The target is a PadR-like family transcriptional regulator from Actinomycetota.

Target sequence: MNFTENPQEPSYFVLAALLGGPLHGYAVIKRVTELSDERVTLAAGSLYSVIDRLLGEGLITADGEEIVNGRARRYYRLTDEGHRVLAEEADRLARAARVVMDRLPHRSFPQGSTHQPSIARIRPA

Starting binder sequence: SHEEKVEKLKEFIAEIMGYGQDSLDDKREENKKLGTKETKKAYKSAKKMFNKLRKLFGKKLEELKAQ

In silico complex, binder last:
């Protein structure tokens, strides 16, 4: 399996797509494609399985429904656990990337990030 | 049951493809009205994505039915 075929990558980008708020399924597909620079074509046959698994794991949940043109349009949102899991994974990826990027001739990560003091505790007892 | 799983997938596909169809129709009508380079590109791109999703969802549904 090569790096671009990581089975966890579709789930990561679905969770990331929902950071901006609830989305319905088609919007999730579009956002995942954008965020992954089109590397994760959520093979449309996989979206159902990813959503179902994330629901079962409690990382996303249904966030209401509306009727548009006679059809239900179901929205999904991150749960608190989904937010936490996504943040943990993003942090691990950033640390792993920094190990390599500090040794490359060109730095390719953004420089414009704000300097925010961290007040979050990593693990309460 | 297997039949319930098939029906749930059908409902999911119909929801997604219904929204996609509405979006495609909107882009088609906008392109007919405006006919710009941008609206033509948007319509072609949306049509390509819609057809790809329909094919892949159809394949997934057939795979489930064959189980």
């Amino acid at each position: 399996m090569n790096f671009t075929e990581n089975p966890q990558e579709p789930s990561y980008f679905v969770l990331a797509a929902l950071l901006g708020g609830p989305l319905h399924g088609y919007a999730v597909i579009k956002r995942v494609t954008e965020l992954s620079d089109e590397r994760v074509t959520l093979a449309a046959g996989s979206l159902y399985s990813v959503i179902d698994r994330l629901l079962g794991e409690g990382l996303i949940t249904a966030d209401g429904e509306e009727i548009v043109n006679g059809r239900a349009r179901r929205y999904y949102r991150l749960t608190d656990e989904g937010h936490r899991v996504l943040a943990e994974e993003a942090d691990r990826l950033a640390r792993a990337a920094r190990v390599v990027m500090d040794r490359l001739p060109h730095r390719s990560f953004p420089q414009g990030s704000t300097h925010q003091p961290s007040i979050a505790r990593i693990r309460p007892a | 049951s297997h039949e319930e799983k098939v029906e749930k997938l059908k409902e999911f596909i119909a929801e997604i493809m219904g929204y996609g169809q509405d979006s495609l129709d909107d882009k088609r009508e906008e392109n007919k009205k405006l006919g710009t380079k941008e609206t033509k590109k948007a319509y072609k791109s949306a049509k390509k994505m819609f057809n790809k999703l329909r094919k892949l969802f159809g394949k997934k549904l057939e795979e489930l039915k064959a189980q």

The structures and effects described here are all model predictions, and none has been checked by experiment.

The first design carries Y19Q, in the binder's first helix, where Tyr19 hydrogen-bonds to the target's His24 and rests against His24, Tyr26 and Arg73. Predicted binding is much stronger, and this becomes the best design so far. Gln19 keeps those contacts and adds hydrogen bonds to the backbone of target Gly25 and Tyr26. Its slim, flexible side chain probably brings a polar tip to backbone groups that the rigid ring cannot reach. Contacts appear elsewhere too, including a hydrogen bond from binder Lys52 to target Thr41.

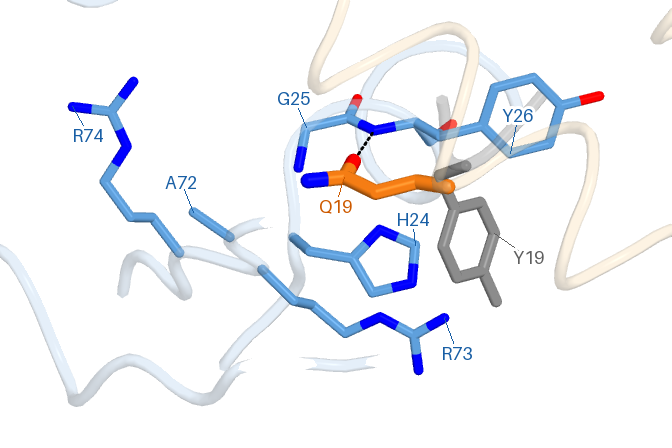
Y19Q, with the old side chain in gray, the new one in orange and target residues, including His24, Gly25, Tyr26 and Arg73, in blue. These views use one predicted model apiece and draw its polar contacts as dashes; some don't hold up in repeat predictions, and the text doesn't count them.

With Gln19 in place, A14S changes a first-helix alanine that only grazes the target's Arg71. The edit is predicted to be neutral and is not kept. Ser14 makes no lasting contact with the target, so its hydroxyl seems to have no partner there.

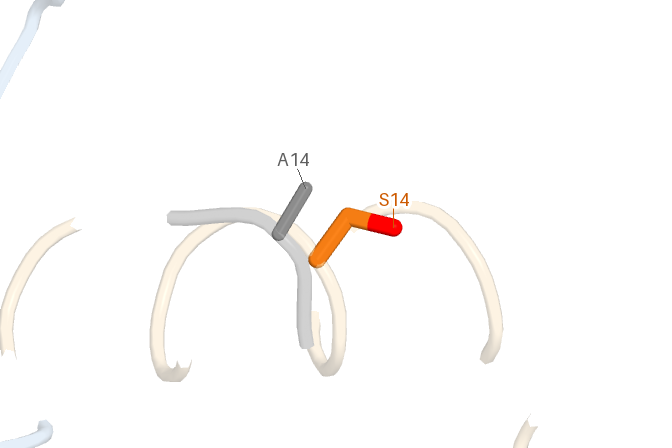
A14S, with no target residue near enough to be drawn.

F12L replaces a first-helix phenylalanine that lies against the target's Leu47 and Tyr48. Predicted affinity decreases sharply, so Phe12 stays. Leu12 touches target Ala44 and Tyr48 but loses Leu47, and binder Lys52 lets go of target Thr41. A branched side chain may fit awkwardly in the space that the flat ring occupies.

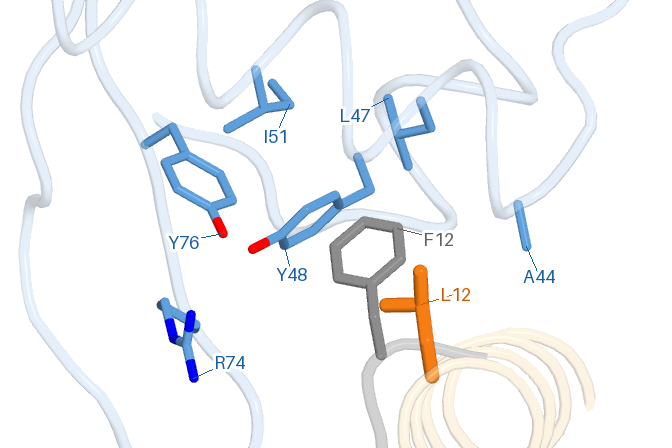
F12L among target residues including Ala44, Leu47 and Tyr48.

In the second helix, K60N swaps out a lysine that has no consistent contact with the target. The modelled interaction is about as strong as before, and the best design so far is unchanged. Asn60 sits against target Ala43 and hydrogen-bonds to the backbone of Ala44, while a few contacts come and go elsewhere. The target's backbone is evidently within reach, but a neutral amide may gain little by trading water for it.

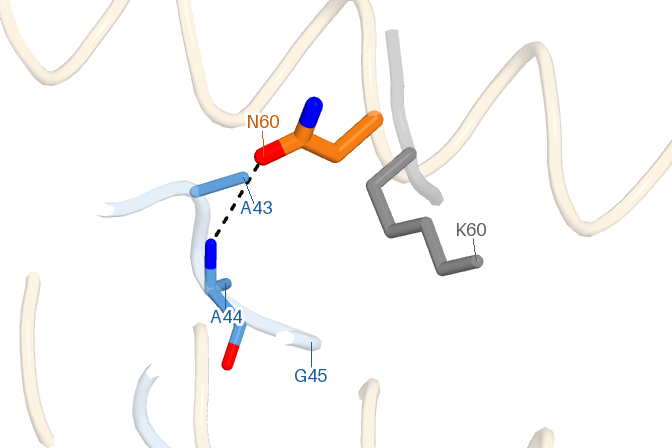
K60N beside the target's Ala43, Ala44 and Gly45.

S23W puts a tryptophan in the first helix, where Ser23 touches the target's Tyr26. The edit is predicted to be tolerated, with no advantage, and is set aside. Trp23 spans target Tyr26 and Lys30, but binder Met49 loses target Thr33 and binder Lys52 loses Thr41. The gains and losses may simply cancel.

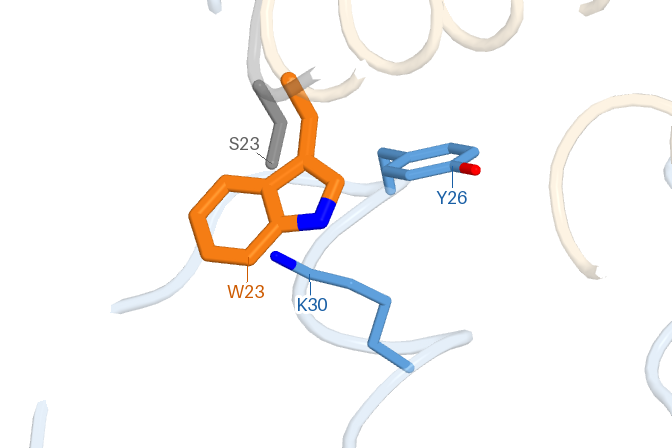
S23W with the target's Tyr26 and Lys30.

Further along the first helix, N31H alters an asparagine that does not steadily engage the target. Predicted affinity is essentially unchanged, and Asn31 stays. His31 finds no partner either, as expected for a position outside the interface.

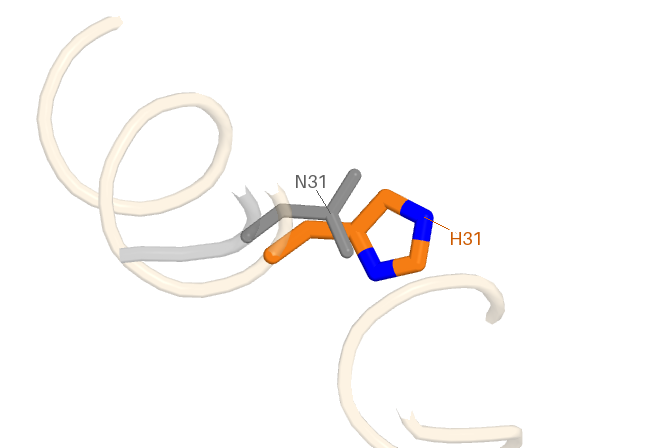
N31H, with no target residue close enough to show.

Q19E gives position 19 a negative charge. The binder's glutamine hydrogen-bonds to target His24 and the backbone of Gly25 and Tyr26, and leans on His24, Tyr26 and Arg73. The edit is predicted to be neutral, so Gln19 is retained. Glu19 keeps the same hydrogen-bond partners and gives up only the packing against Tyr26. The two side chains have nearly the same shape and both carry an oxygen that accepts hydrogen bonds, which suggests that these features matter more here than charge.

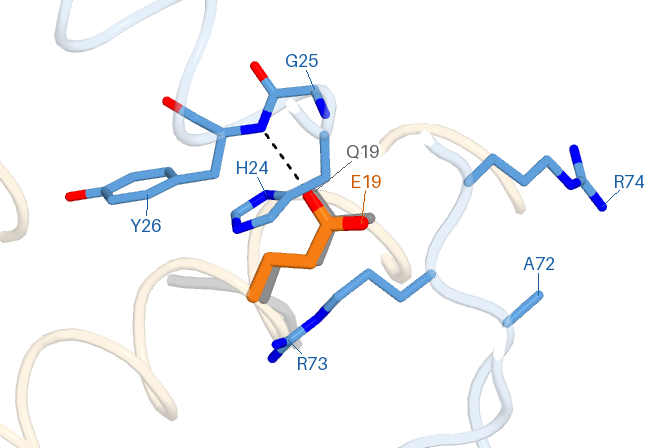
Q19E near target residues including His24, Gly25, Tyr26 and Arg73.

F12I puts isoleucine in place of the binder ring that meets target Leu47 and Tyr48. Predicted binding is much weaker, and the edit is dropped. Ile12 only brushes target Tyr48 and Tyr76, and although binder Ile13 and Phe57 pick up contacts with Tyr48, these do not appear to compensate. Isoleucine branches right next to the backbone, and as with leucine, its shape may be a poor match for this surface.

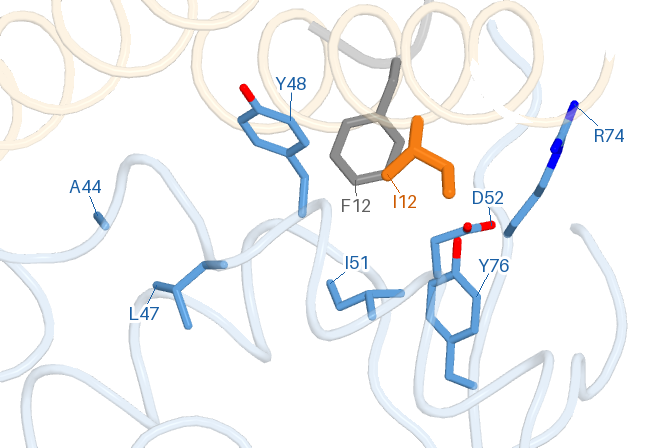
F12I with nearby target residues, among them Leu47, Tyr48 and Tyr76.

K60E reverses the charge of the second-helix lysine, which has no regular partner on the target. The edit is predicted to be beneficial, and the binder with Gln19 and Glu60 becomes the best design so far. Glu60 lies against target Ala43 and Ala44 and hydrogen-bonds to the backbone of Ala44 and Gly45. Those last residues begin a target helix, where exposed backbone NH groups and a partial positive charge typically welcome a carboxylate. That could explain why glutamate helps where neutral asparagine makes no difference. Binder Lys52 also gains a salt bridge to target Glu38.

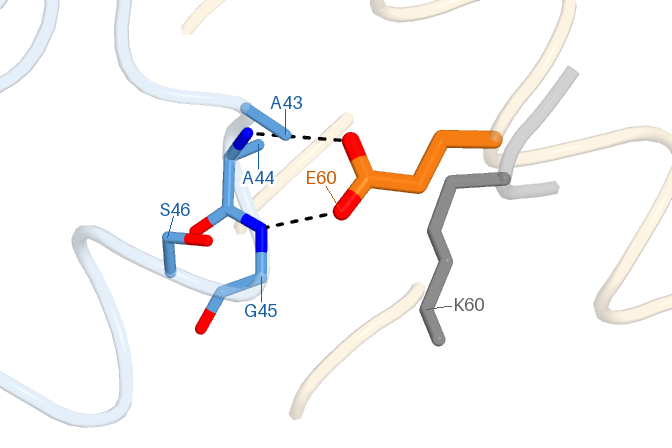
K60E alongside the target's Ala43, Ala44, Gly45 and Ser46.

On this new background, Q19L exchanges for leucine the glutamine that hydrogen-bonds to target His24 and the backbone of Gly25 and Tyr26. The edit is predicted to be severely damaging and is discarded. The variant cannot be placed reliably on the target, so there are no new contacts to read. Leucine's side chain cannot form hydrogen bonds, and the likely cost is the polar anchor that both glutamine and glutamate supply.

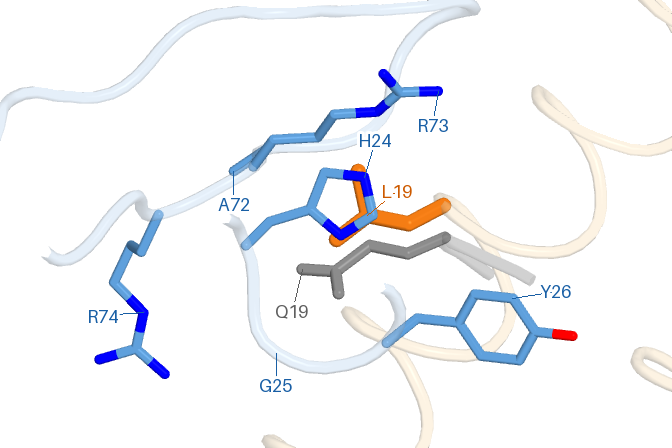
Q19L laid onto the earlier design's pose, with target residues including His24, Gly25 and Tyr26.

F57L shrinks a second-helix residue that nestles against the target's Ile29, Ala43 and Ala44. The modelled interaction gets weaker, so Phe57 stays. Leu57 reaches only Ala44, and the neighboring binder residue Leu56 loses touch with target Ala43. Leucine is still hydrophobic, but it seems too small to cover this nonpolar patch as the ring does.

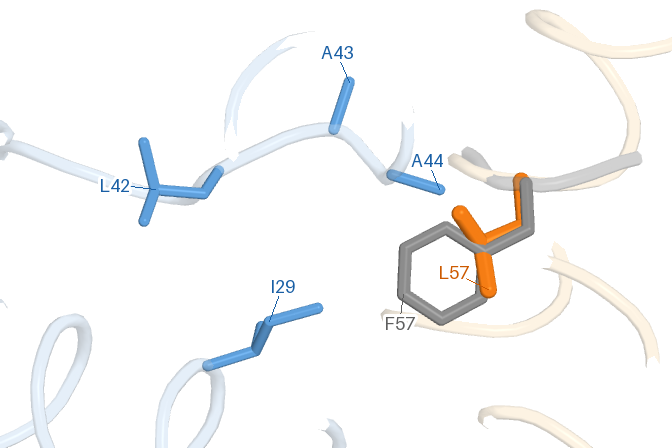
F57L with the target's Ile29, Leu42, Ala43 and Ala44.

E60S substitutes serine for the glutamate that rests on target Ala43 and Ala44 and bonds to the backbone of Ala44 and Gly45. Predicted affinity decreases steeply, and the edit is not carried forward. Ser60 merely skims these residues, and the hydrogen bonds are gone. Serine is polar, but it probably lacks both the reach and the charge to engage the end of the target helix.

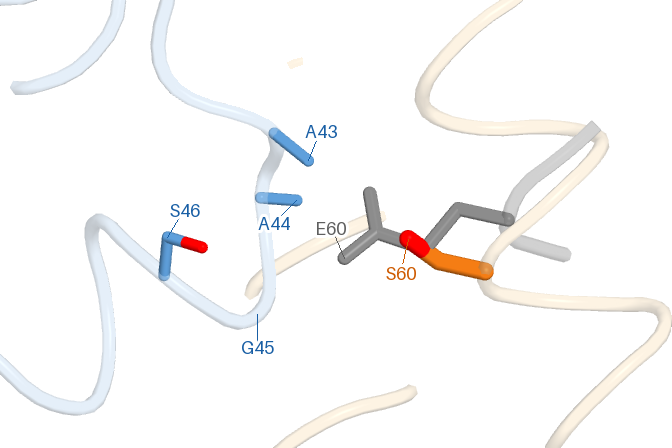
E60S next to the target's Ala43, Ala44, Gly45 and Ser46.

E60D keeps the charge but removes one carbon from the same binder glutamate, which contacts the target from Ala43 to Gly45. Predicted binding is weaker, so Glu60 remains. Asp60 still hydrogen-bonds to the backbone of target Ala44 and Gly45, but it no longer lies snugly against Ala43 and Ala44. The penalty is milder than serine's, suggesting that the carboxylate does part of the work and glutamate's extra length adds to it.

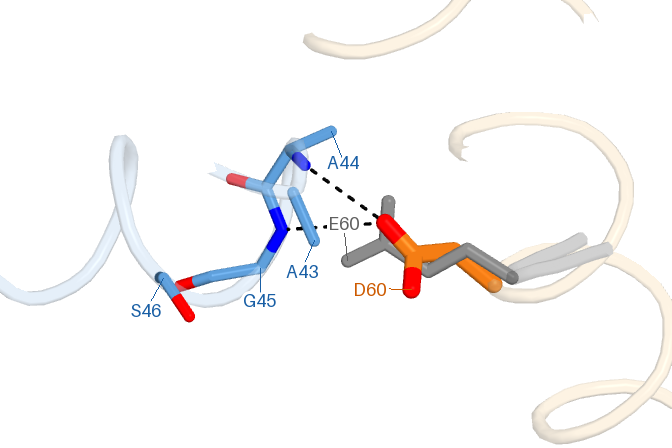
E60D and the target stretch from Ala43 to Ser46.

Back in the first helix, D22Y replaces an aspartate that hydrogen-bonds to the target's Asn69 and forms salt bridges with Arg71 and Arg73. The edit is predicted to be tolerated but brings no gain, and Asp22 is kept. Tyr22 settles against target Val68 and Arg73 instead. Salt bridges exposed to water are often worth little, so the new packing may be enough to offset their loss.

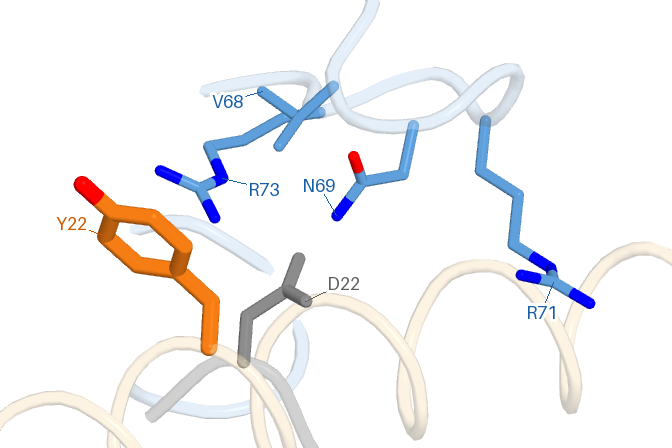
D22Y with the target's Val68, Asn69, Arg71 and Arg73.

E15Y introduces tyrosine where the first helix's Glu15 forms a salt bridge with target Arg74. The edit is predicted to be strongly deleterious and is left behind. Tyr15 hydrogen-bonds to the backbone of Arg74, but the salt bridge disappears and the binder shifts on the target. Binder Ile13 and Leu56 lose their contacts with target Ala44 and Ala43, respectively. The missing charge, the added bulk or both could be responsible.

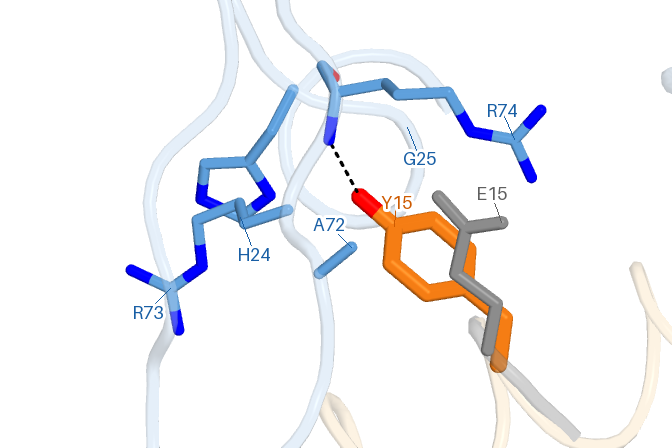
E15Y among target residues including Ala72, Arg73 and Arg74.

G20A adds a methyl group to a first-helix glycine that makes only glancing contact with target Tyr26. Predicted affinity increases, and Ala20 joins Gln19 and Glu60 in the best design so far. Ala20 presses against Tyr26, and binder Ser23 and Met49 also gain contact with that ring, although binder Phe50 loses it. The methyl probably fills a small gap. Alanine also favors a helix far more than glycine does, which may steady the segment that carries Gln19.

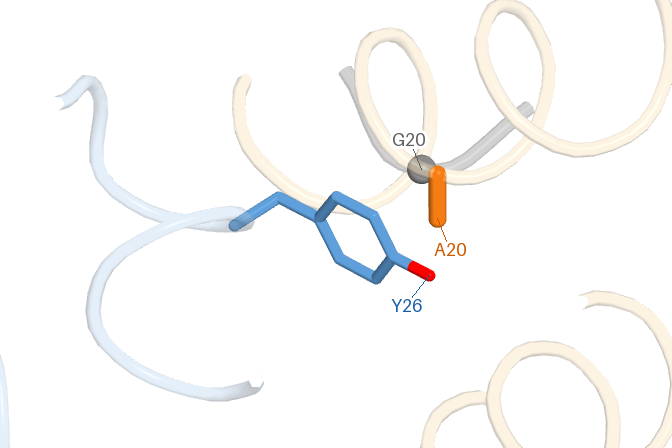
G20A beside the target's Tyr26.

With Ala20 included, F12A removes the binder ring that now touches target Ala44, Leu47 and Tyr48. The edit is predicted to be neutral, and the best design so far stands. Ala12 contacts only Tyr48, but binder Glu15 gains a hydrogen bond to that tyrosine and binder Ile16 comes to rest against it. Binder Lys52 also forms a salt bridge with target Glu38. A small residue may let its neighbors compensate in a way that leucine and isoleucine do not. However, those edits were made in a binder without Glu60 and Ala20, so the background could also account for the difference.

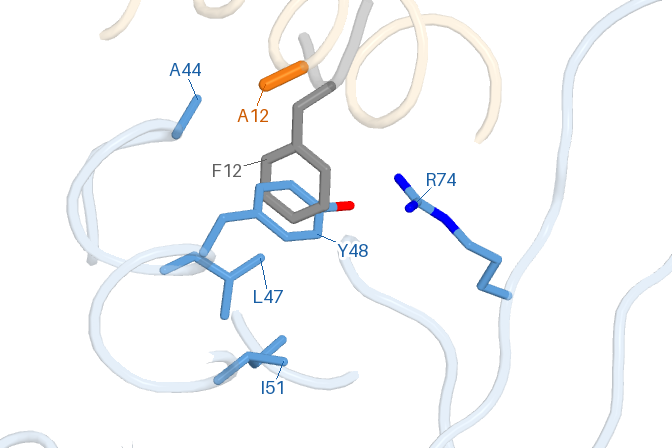
F12A with target residues including Ala44, Leu47 and Tyr48.

F12Y adds a hydroxyl to the same phenylalanine, with its contacts to target Ala44, Leu47 and Tyr48. Predicted binding is about the same, and the edit is not adopted. Tyr12 keeps only Tyr48, while binder Lys52 again pairs with target Glu38 and binder Ile13 loses target Ala44. Together with the alanine result, this suggests that the contact with Leu47 is dispensable in this background.

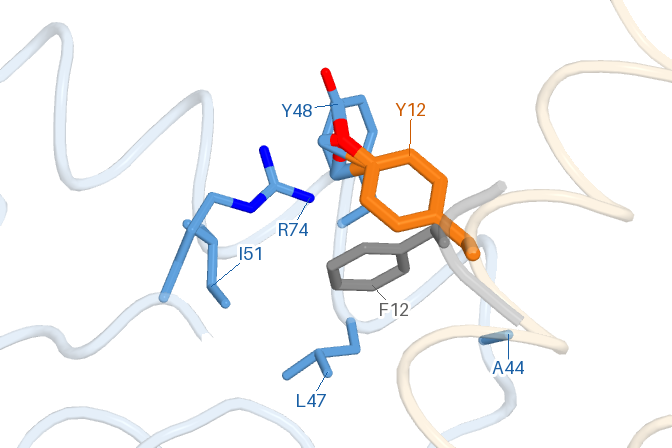
F12Y near target residues including Ala44, Leu47 and Tyr48.

The best design overall combines Y19Q, G20A and K60E, and its predicted binding is much stronger than the starting binder's.

Final binder sequence: SHEEKVEKLKEFIAEIMGQAQDSLDDKREENKKLGTKETKKAYKSAKKMFNKLRKLFGKELEELKAQ

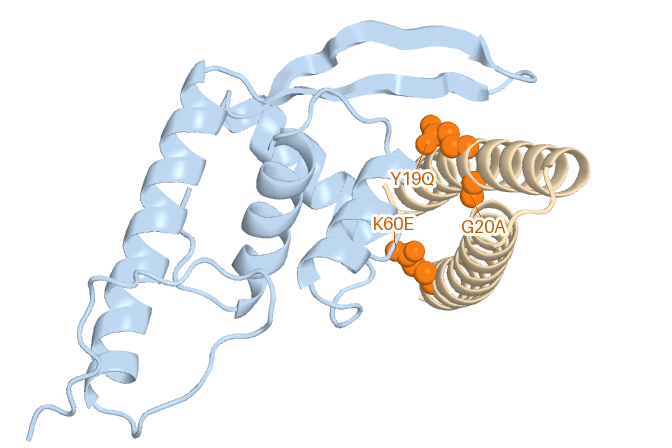
The whole final complex, with the target in pale blue, the binder in pale orange and the side chains that differ from the start as orange spheres.

For this target, the predictions favor a binder that hydrogen-bonds to exposed backbone at both sides of a nonpolar patch. At binder position 19, glutamine or glutamate reaches target His24 and the backbone of Gly25 and Tyr26, whereas tyrosine and leucine fare much worse. At binder position 60, glutamate has the length and charge to meet the helix that begins at target Ala44 and Gly45. Aspartate, asparagine, lysine and serine all do less well.

Between these anchors, the predictions favor close hydrophobic packing. Alanine is preferred to glycine at binder position 20, against target Tyr26, and phenylalanine to leucine at position 57, over target Ala43 and Ala44. Binder Ile16 and Leu53 cover target Tyr26 and Ile29, though no edit tests them. Binder position 12 accepts phenylalanine, tyrosine or alanine in the final background, while leucine and isoleucine, tried only in an earlier one, look best avoided. Position 15 is better left as a glutamate paired with target Arg74 than changed to tyrosine. Binder positions 14, 22, 23 and 31 each tolerate the one substitution tried, with no predicted gain.